A tryptophan at the very end of the chain was the most distinctive residue of this site on an SH3b domain-containing protein. Alongside it lay a cluster of aspartates and a stretch of strands bearing exposed aromatic rings. The binder was a 124-residue nanobody. All the structures and binding outcomes here were predicted by computation, and none came from an assay.

Target sequence: MLRTIKAAGVAAAAALALTGFAAAPASAAALHTGGYLDCDLYSVDAWGSGYTPGQTIVVHHLGDFTPAQDTLVVEADGTWYVDDRPFSGWAYTVEVRDTQGNVLDSQWIHQCGIW

Starting nanobody, numbered sequentially along the chain: QVQLVESGGGLVQAGGSLRLSCAASRRTVRILATAWFRQAPGKEREFVAKIKARRGITTYGDSVKGRFTISRDNAEYLVYLQMDSLKPEDTAVYYCAAFALIRSESRLELEEYWGQGTQVTVSS

Co-folded model of the target and the binder:
Amino acid sequence: MLRTIKAAGVAAAAALALTGFAAAPASAAALHTGGYLDCDLYSVDAWGSGYTPGQTIVVHHLGDFTPAQDTLVVEADGTWYVDDRPFSGWAYTVEVRDTQGNVLDSQWIHQCGIW
Amino acid sequence: QVQLVESGGGLVQAGGSLRLSCAASRRTVRILATAWFRQAPGKEREFVAKIKARRGITTYGDSVKGRFTISRDNAEYLVYLQMDSLKPEDTAVYYCAAFALIRSESRLELEEYWGQGTQVTVSS
Repeated sequence: MLRTIKAAGVAAAAALALTGFAAAPASAAALHTGGYLDCDLYSVDAWGSGYTPGQTIVVHHLGDFTPAQDTLVVEADGTWYVDDRPFSGWAYTVEVRDTQGNVLDSQWIHQCGIW
Repeated sequence: QVQLVESGGGLVQAGGSLRLSCAASRRTVRILATAWFRQAPGKEREFVAKIKARRGITTYGDSVKGRFTISRDNAEYLVYLQMDSLKPEDTAVYYCAAFALIRSESRLELEEYWGQGTQVTVSS
């Protein structure tokens, strides 16, 4: 009686708990990628949030004559930053990839910042 | 929230110098740029100087170029405006502003923040 109740109850409760606990979405939030184009100072800034902590990413800075990239590790809080990178294009695309070349996210910055 | 505190304003004679300081709270995720603006009574707010955080690249308003110098002490989270060869036309309230990333809900947002201003008065 006790073994049967424990075995059935634990197995059923554990199975129902696992199956009844709908898998939460893989991320608590969607990936967010931002950028800023400073046409007066010929620089860009880029950032992200909601990324996988500890993931190595490759941030591509597109729209300049000589496209550049930064390789960095996502912080423990799921964020990353690229400060004040030289850039002289008229439009800026931030393209974030994993180390296998897959695009994780991108953002087009279609005009110069006015600040 | 980000707080910016200006200091160093005051009364000075024409031809004199002042150094303004802007201190930022450490509640920001990252400051991308810091700037000084000024506003005289009855006039529109005027851009004075800007400095980018990492490389320290600067730009200046035409009316102050050659007389004012913006600088940054990264170790102290301080930005300075050295104002030399002051003129009565430089009389204004000077505002520090920052362009900073903050965490808002689940993502980083780029926000601008302003200090309360410090009065600079240049007498002839």

In the starting model, the target's terminal Trp115 lay against the binder's Ala33, Ala35, Phe37, Lys50, Ala97 and Phe99. Basic side chains from CDR1 and CDR2 met the aspartates, while the leucines of CDR3 covered the target's Tyr36, Trp47 and Tyr81. Each mutant was made from the current lead, the best design at that point, and compared with it.

Against the starting design, p.Lys52Arg in CDR2 was predicted to bind better. The lysine had touched the target's Leu41 and Asp84 and formed a salt bridge with Asp45. Arginine kept these contacts, extended the salt bridging to Asp38 and Asp84, hydrogen-bonded to Ser43 and reached Tyr36. Its broad guanidinium group probably served the clustered carboxylates better than a compact amine could. This mutant became the current lead.

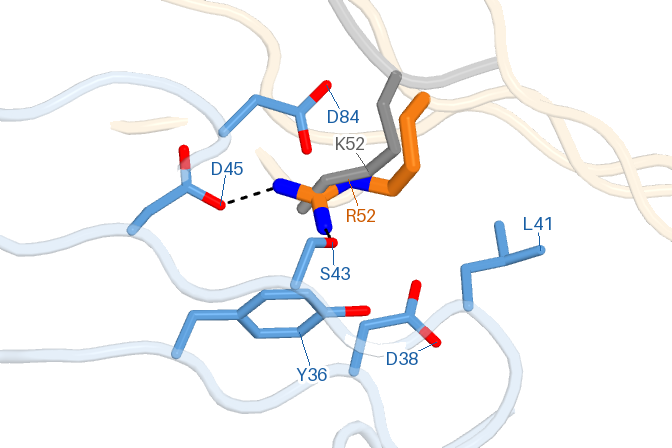
The p.Lys52Arg site, with the old side chain in gray, the new one in orange, and target residues Tyr36, Asp38, Leu41, Ser43, Asp45 and Asp84 in blue. These views use one predicted model apiece and draw its polar contacts as dashes; the text follows the consensus of the predictions, so the two can differ.

Introduced into the current lead, p.Ile57Phe produced no net change in predicted binding. Both side chains rested on the target's Leu41, so the ring found no new partner for CDR2. Some extra packing appeared in CDR1, while the binder's Arg55 lost its salt bridge to target Asp84. Isoleucine stayed.

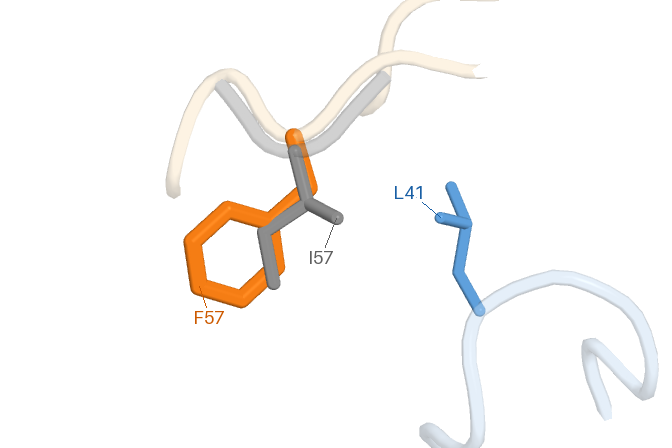
The p.Ile57Phe site beside target Leu41.

The CDR3 mutation p.Arg103Lys, when placed in the current lead, left modelled binding where it was. Lysine paired with the target's Asp77 just as arginine had, suggesting that either positive group could satisfy this aspartate. The mutation was not kept.

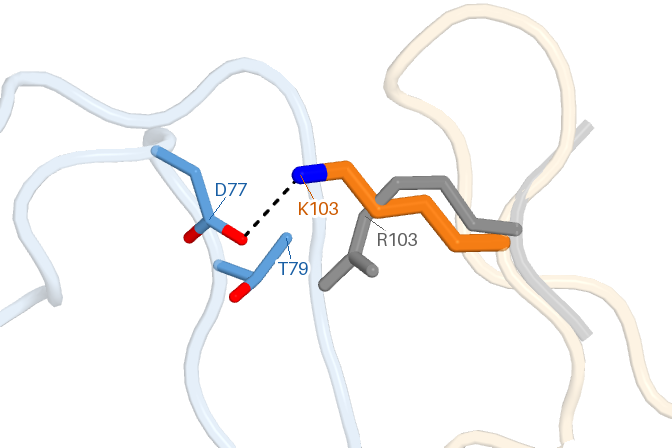
The p.Arg103Lys site with target Asp77 and Thr79.

The p.Arg54Lys mutant's engagement with the target was expected to remain steady. In CDR2, arginine had lain against the target's Asp83 and Asp84 and hydrogen-bonded to the backbone of Asp83. Lysine gave up that bond but preserved the packing and the charge, which apparently sufficed. The lead was unchanged.

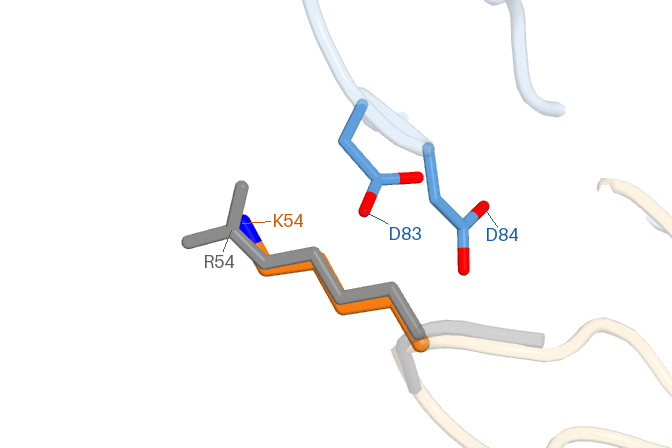
The p.Arg54Lys site with target Asp83 and Asp84.

The binder bearing p.Arg52Tyr was predicted to underperform the current lead by a wide margin. Tyrosine still touched the target's Tyr36, Asp38 and Leu41, and offered Asp38 a hydrogen bond, but the salt bridges to Asp38, Asp45 and Asp84 vanished and the nanobody shifted on the target. A neutral ring was presumably a poor substitute for a cation amid so much negative charge. Arginine stayed.

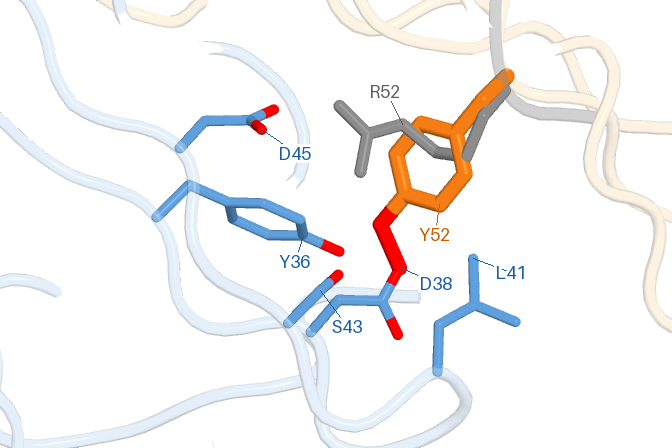
The p.Arg52Tyr site, with the old binder laid onto the new pose, among target Tyr36, Asp38, Leu41, Ser43 and Asp45.

The CDR3 mutation p.Leu110Ala was worth a look, because it improved predicted binding. Leucine had touched the target's Tyr36 and Trp47, whereas alanine reached only Trp47. Elsewhere, the binder's Leu32, Arg107 and Glu112 gained packing against target Asp83, Ser49 and Trp115, respectively, although Leu32 and Arg52 left target Tyr36 and Arg52 lost its bond to Ser43. Removing bulk may have let the surrounding loops settle more comfortably. Ala110 was carried forward with Arg52.

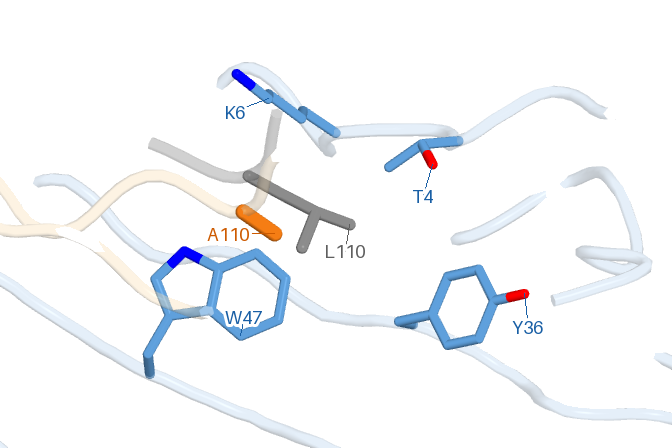
The p.Leu110Ala site with target Thr4, Lys6, Tyr36 and Trp47.

Against this new lead, p.Arg107Pro came out far worse in the prediction. The CDR3 arginine had hydrogen-bonded to the target's His32 and leaned on both His32 and Ser49. Proline merely touched His32. It cannot donate a hydrogen bond and also constrains the backbone, and either property could have contributed to the loss. It was discarded.

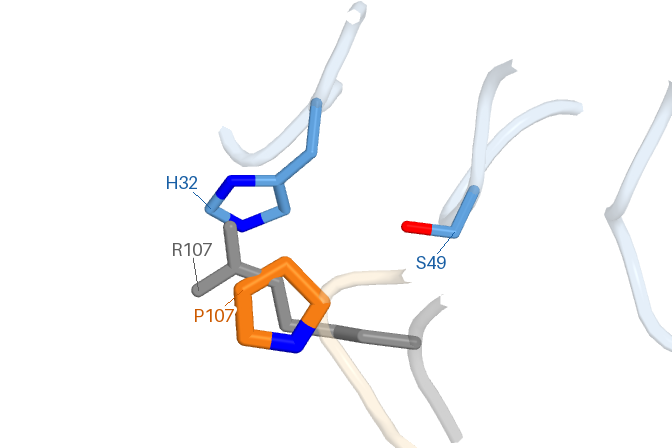
The p.Arg107Pro site with target His32 and Ser49.

Introduced again, now into the lead carrying Ala110, p.Arg103Lys made no net difference to computed binding. The salt bridge to the target's Asp77 survived as before, supporting the idea that charge mattered more than shape here. The lead kept its arginine.

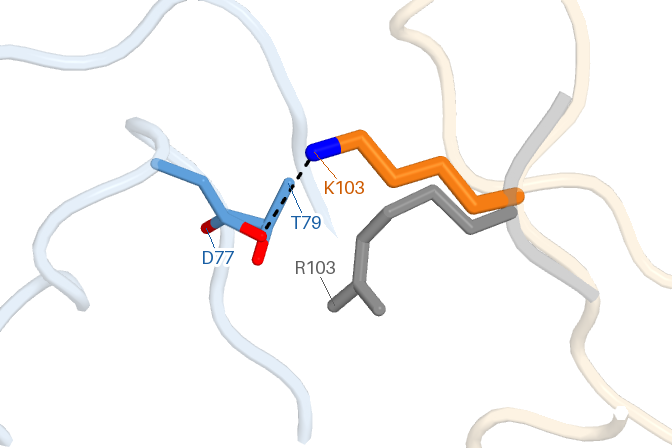
The p.Arg103Lys site beside target Asp77 and Thr79.

When placed in the current lead, p.Glu111Gly shifted predicted binding sharply for the worse. In that lead, the CDR3 glutamate had formed a salt bridge with the target's Lys6. Glycine made no lasting contact, the nanobody moved, and the binder's Leu101 came away from target Tyr81. The cause could have been the missing charge or a more flexible loop. Glutamate was retained.

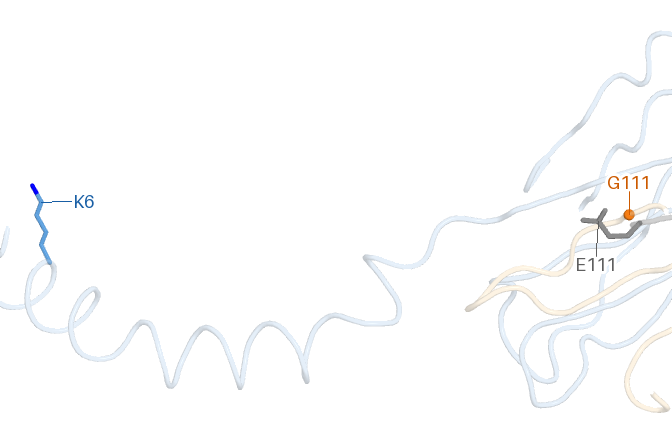
The p.Glu111Gly site with target Lys6.

The p.Arg30Glu mutant's engagement with the target was predicted to fade severely. This CDR1 arginine had lain against the target's Tyr81 and formed a salt bridge with Asp83. Glutamate still touched Tyr81, and even hydrogen-bonded to it, but brought a negative charge close to Asp83. Turning attraction into repulsion was the likely cause, and the mutant was dropped.

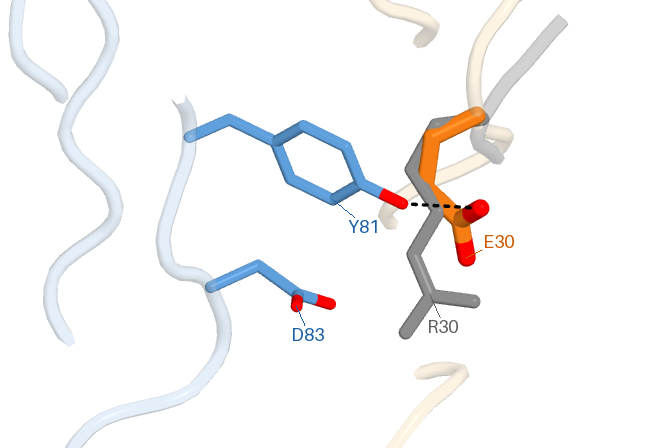
The p.Arg30Glu site with target Tyr81 and Asp83.

The binder bearing p.Leu101Ile fell far short of the current lead in modelled binding. Both isomers contacted the target's Trp47 and Tyr81 from CDR3, so the local contacts did not explain so large a drop. Further away, the binder's Leu32, Ala33 and Arg107 lost packing against target Asp83, Trp115 and Ser49, respectively, hinting that the altered shape disturbed the wider fit. Leucine stayed.

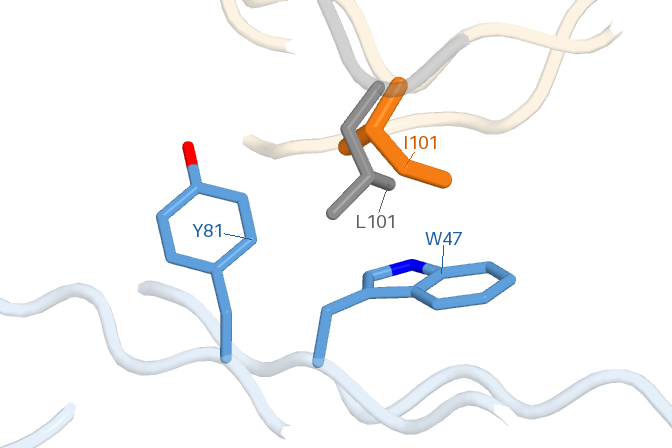
The p.Leu101Ile site with target Trp47 and Tyr81.

The CDR1 mutation p.Ala33Phe deserved attention, because it strengthened predicted binding. Alanine had touched only the target's Trp115, while phenylalanine reached Tyr36 as well. The packing around target Trp115 rearranged, with the binder's framework Trp114 joining in as Lys50 and Phe99 withdrew from it. The ring plausibly filled space between the target's aromatic residues that a methyl group had left open. Phe33 joined Arg52 and Ala110 in the current lead.

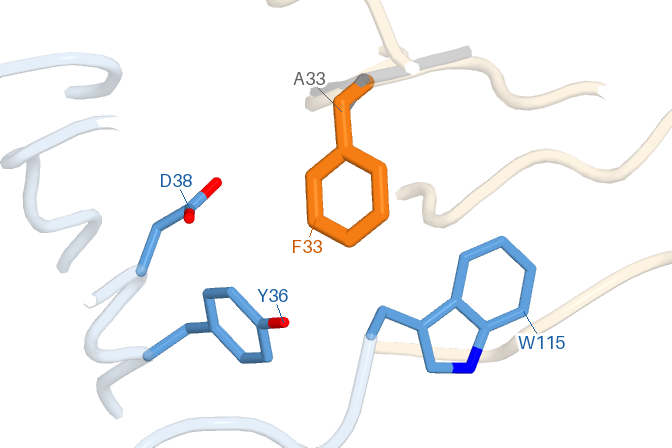
The p.Ala33Phe site with target Tyr36, Asp38 and Trp115.

Compared with that lead, p.Leu101Met was computed to bind less well. Methionine kept the contacts with the target's Trp47 and Tyr81, but the binder's Val29, Leu32 and Phe33 came away from target Tyr81, Asp83 and Trp115, respectively. Taken with the isoleucine result, this suggested that hydrophobicity alone was insufficient and that leucine's particular shape mattered. The mutation was set aside.

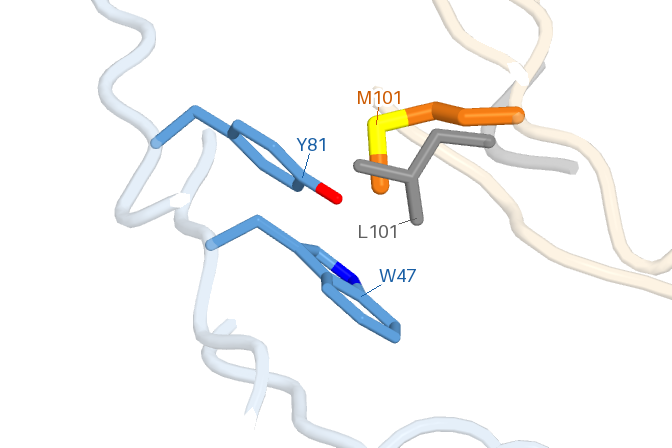
The p.Leu101Met site, with the old binder laid onto the new pose, beside target Trp47 and Tyr81.

Introduced into the current lead, p.Ala110Val produced a loss in predicted binding. Valine, like alanine, touched only the target's Trp47, and CDR1 lost packing against target Tyr81 and Asp83. Since alanine had also beaten leucine, the simplest reading was that this position needed a small side chain. Alanine remained.

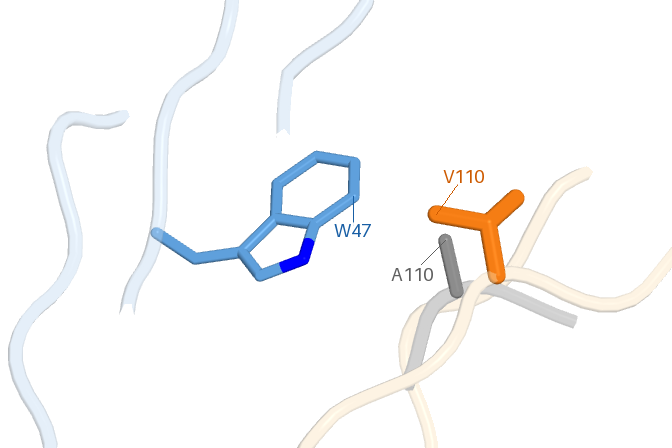
The p.Ala110Val site beside target Trp47.

The mutation p.Leu108Tyr, when placed in the current lead, gave a large unfavorable shift in modelled binding. Tyrosine preserved this CDR3 residue's packing against the target's Trp47 and Thr79 and its backbone hydrogen bond to Ser49, so its own contacts offered no explanation. CDR1 again loosened from target Tyr81 and Asp83, perhaps because the larger ring was hard to accommodate. Leucine was kept.

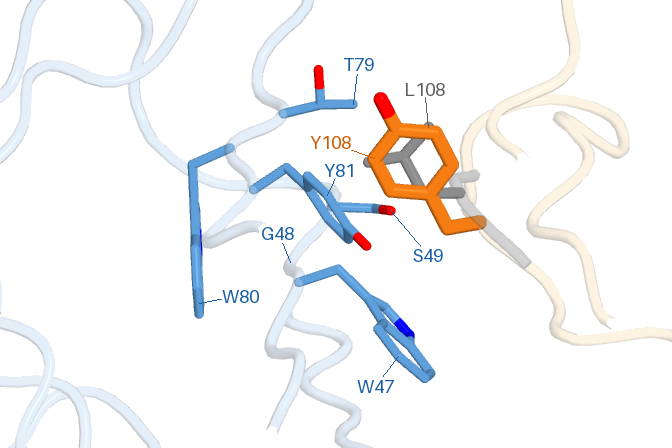
The p.Leu108Tyr site with target Trp47, Gly48, Ser49, Thr79, Trp80 and Tyr81.

The p.Arg52Asn mutant's hold on the target was expected to weaken greatly. Asparagine touched the target's Leu41 and hydrogen-bonded to Asp84, but the salt bridges to Asp38, Asp45 and Asp84 were gone and the nanobody changed position. A small neutral residue had now fared as poorly as a large one, strengthening the case for a long, positive side chain. Arginine stayed in the lead.

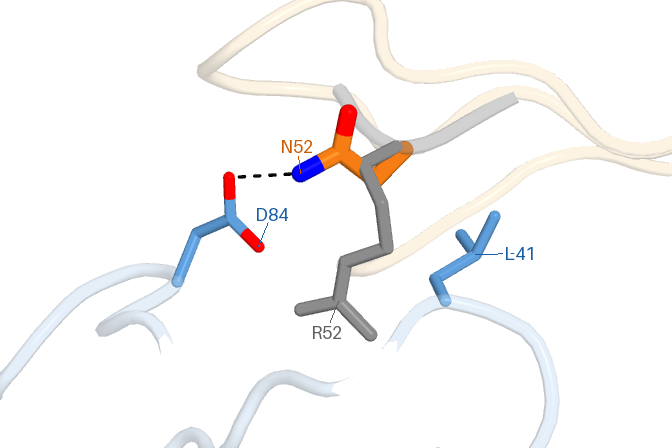
The p.Arg52Asn site, with the old binder laid onto the new pose, near target Leu41 and Asp84.

The binder bearing p.Phe33Tyr was predicted to perform like the current lead. Tyrosine held on to the target's Tyr36 but not Trp115, which also lost contacts from the binder's Ala35, Phe37 and Lys50. That these losses cost so little was surprising, and suggested that reaching target Tyr36 might be the more useful job of either ring. Phenylalanine was retained.

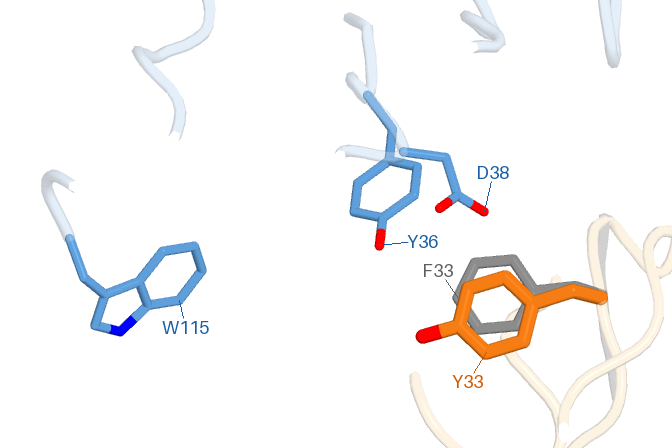
The p.Phe33Tyr site with target Tyr36, Asp38 and Trp115.

The CDR1 mutation p.Leu32Ile was worth a look, because it impaired predicted binding. Leucine had lain against the target's Asp45 and Asp83; isoleucine kept Asp45 but traded Asp83 for Tyr36 and Trp47. The binder's neighboring Val29, Arg30 and Phe33 lost packing against target Tyr81, Asp83 and Trp115, respectively, while new contacts formed with the target's Met1 and Leu2. Branching close to the backbone may have unsettled the loop, and the mutation was not kept.

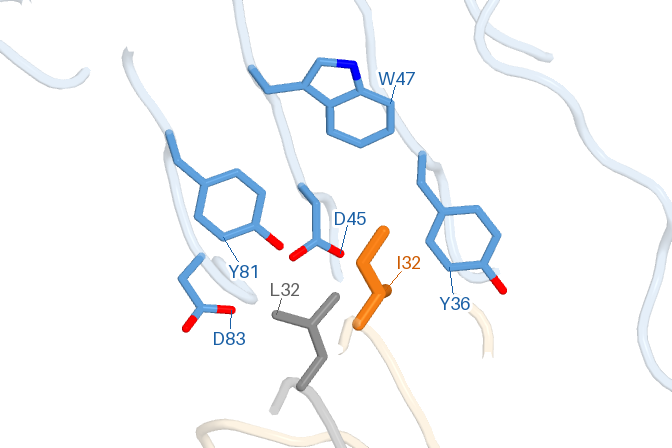
The p.Leu32Ile site with target Tyr36, Asp45, Trp47, Tyr81 and Asp83.

Set against the current lead, p.Ile57Lys was equivalent in computed binding. Lysine rested on the target's Leu41, as isoleucine and phenylalanine had, and its charge found no salt bridge. Quite different side chains seemed able to supply this modest contact. The lead stayed as it was.

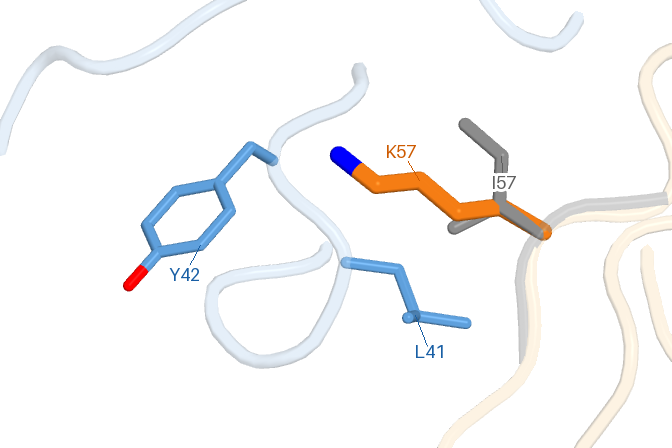
The p.Ile57Lys site with target Leu41 and Tyr42.

The best design overall combined p.Ala33Phe, p.Lys52Arg and p.Leu110Ala. It was predicted to bind far better than the starting nanobody, and its interface was modelled with confidence.

Final sequence: QVQLVESGGGLVQAGGSLRLSCAASRRTVRILFTAWFRQAPGKEREFVAKIRARRGITTYGDSVKGRFTISRDNAEYLVYLQMDSLKPEDTAVYYCAAFALIRSESRLEAEEYWGQGTQVTVSS

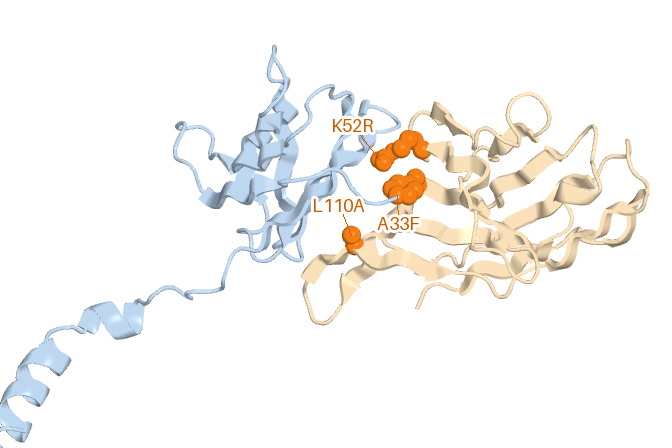
The whole final complex, with the target in pale blue, the binder in pale orange, and the side chains that differ from the start as orange spheres.

Taken together, the predictions favored a binder that met this target's aspartates with well-placed positive charge. Arginine was the best residue tried at binder position 52, where it spanned target Asp38, Asp45 and Asp84, with the binder's Arg30, Lys50 and Arg55 supplying further salt bridges. Lysine served as well as arginine at binder positions 54 and 103, and position 57 accepted aliphatic, aromatic and basic side chains alike.

Over the target's aromatic surface, the predictions favored a close match of shape. That meant a ring at binder position 33 to reach target Tyr36, leucines at binder positions 101 and 108 over target Trp47, and a small alanine at binder position 110. They also favored keeping the binder's Leu32, Arg107 and Glu111, although Glu111 had no steady target contact in the final model. The changes to avoid in the binder were a neutral residue at 52, an acid at 30, proline at 107, glycine at 111 and added bulk at 108 or 110. Even conservative replacements for the leucines at 32 and 101 weakened predicted binding.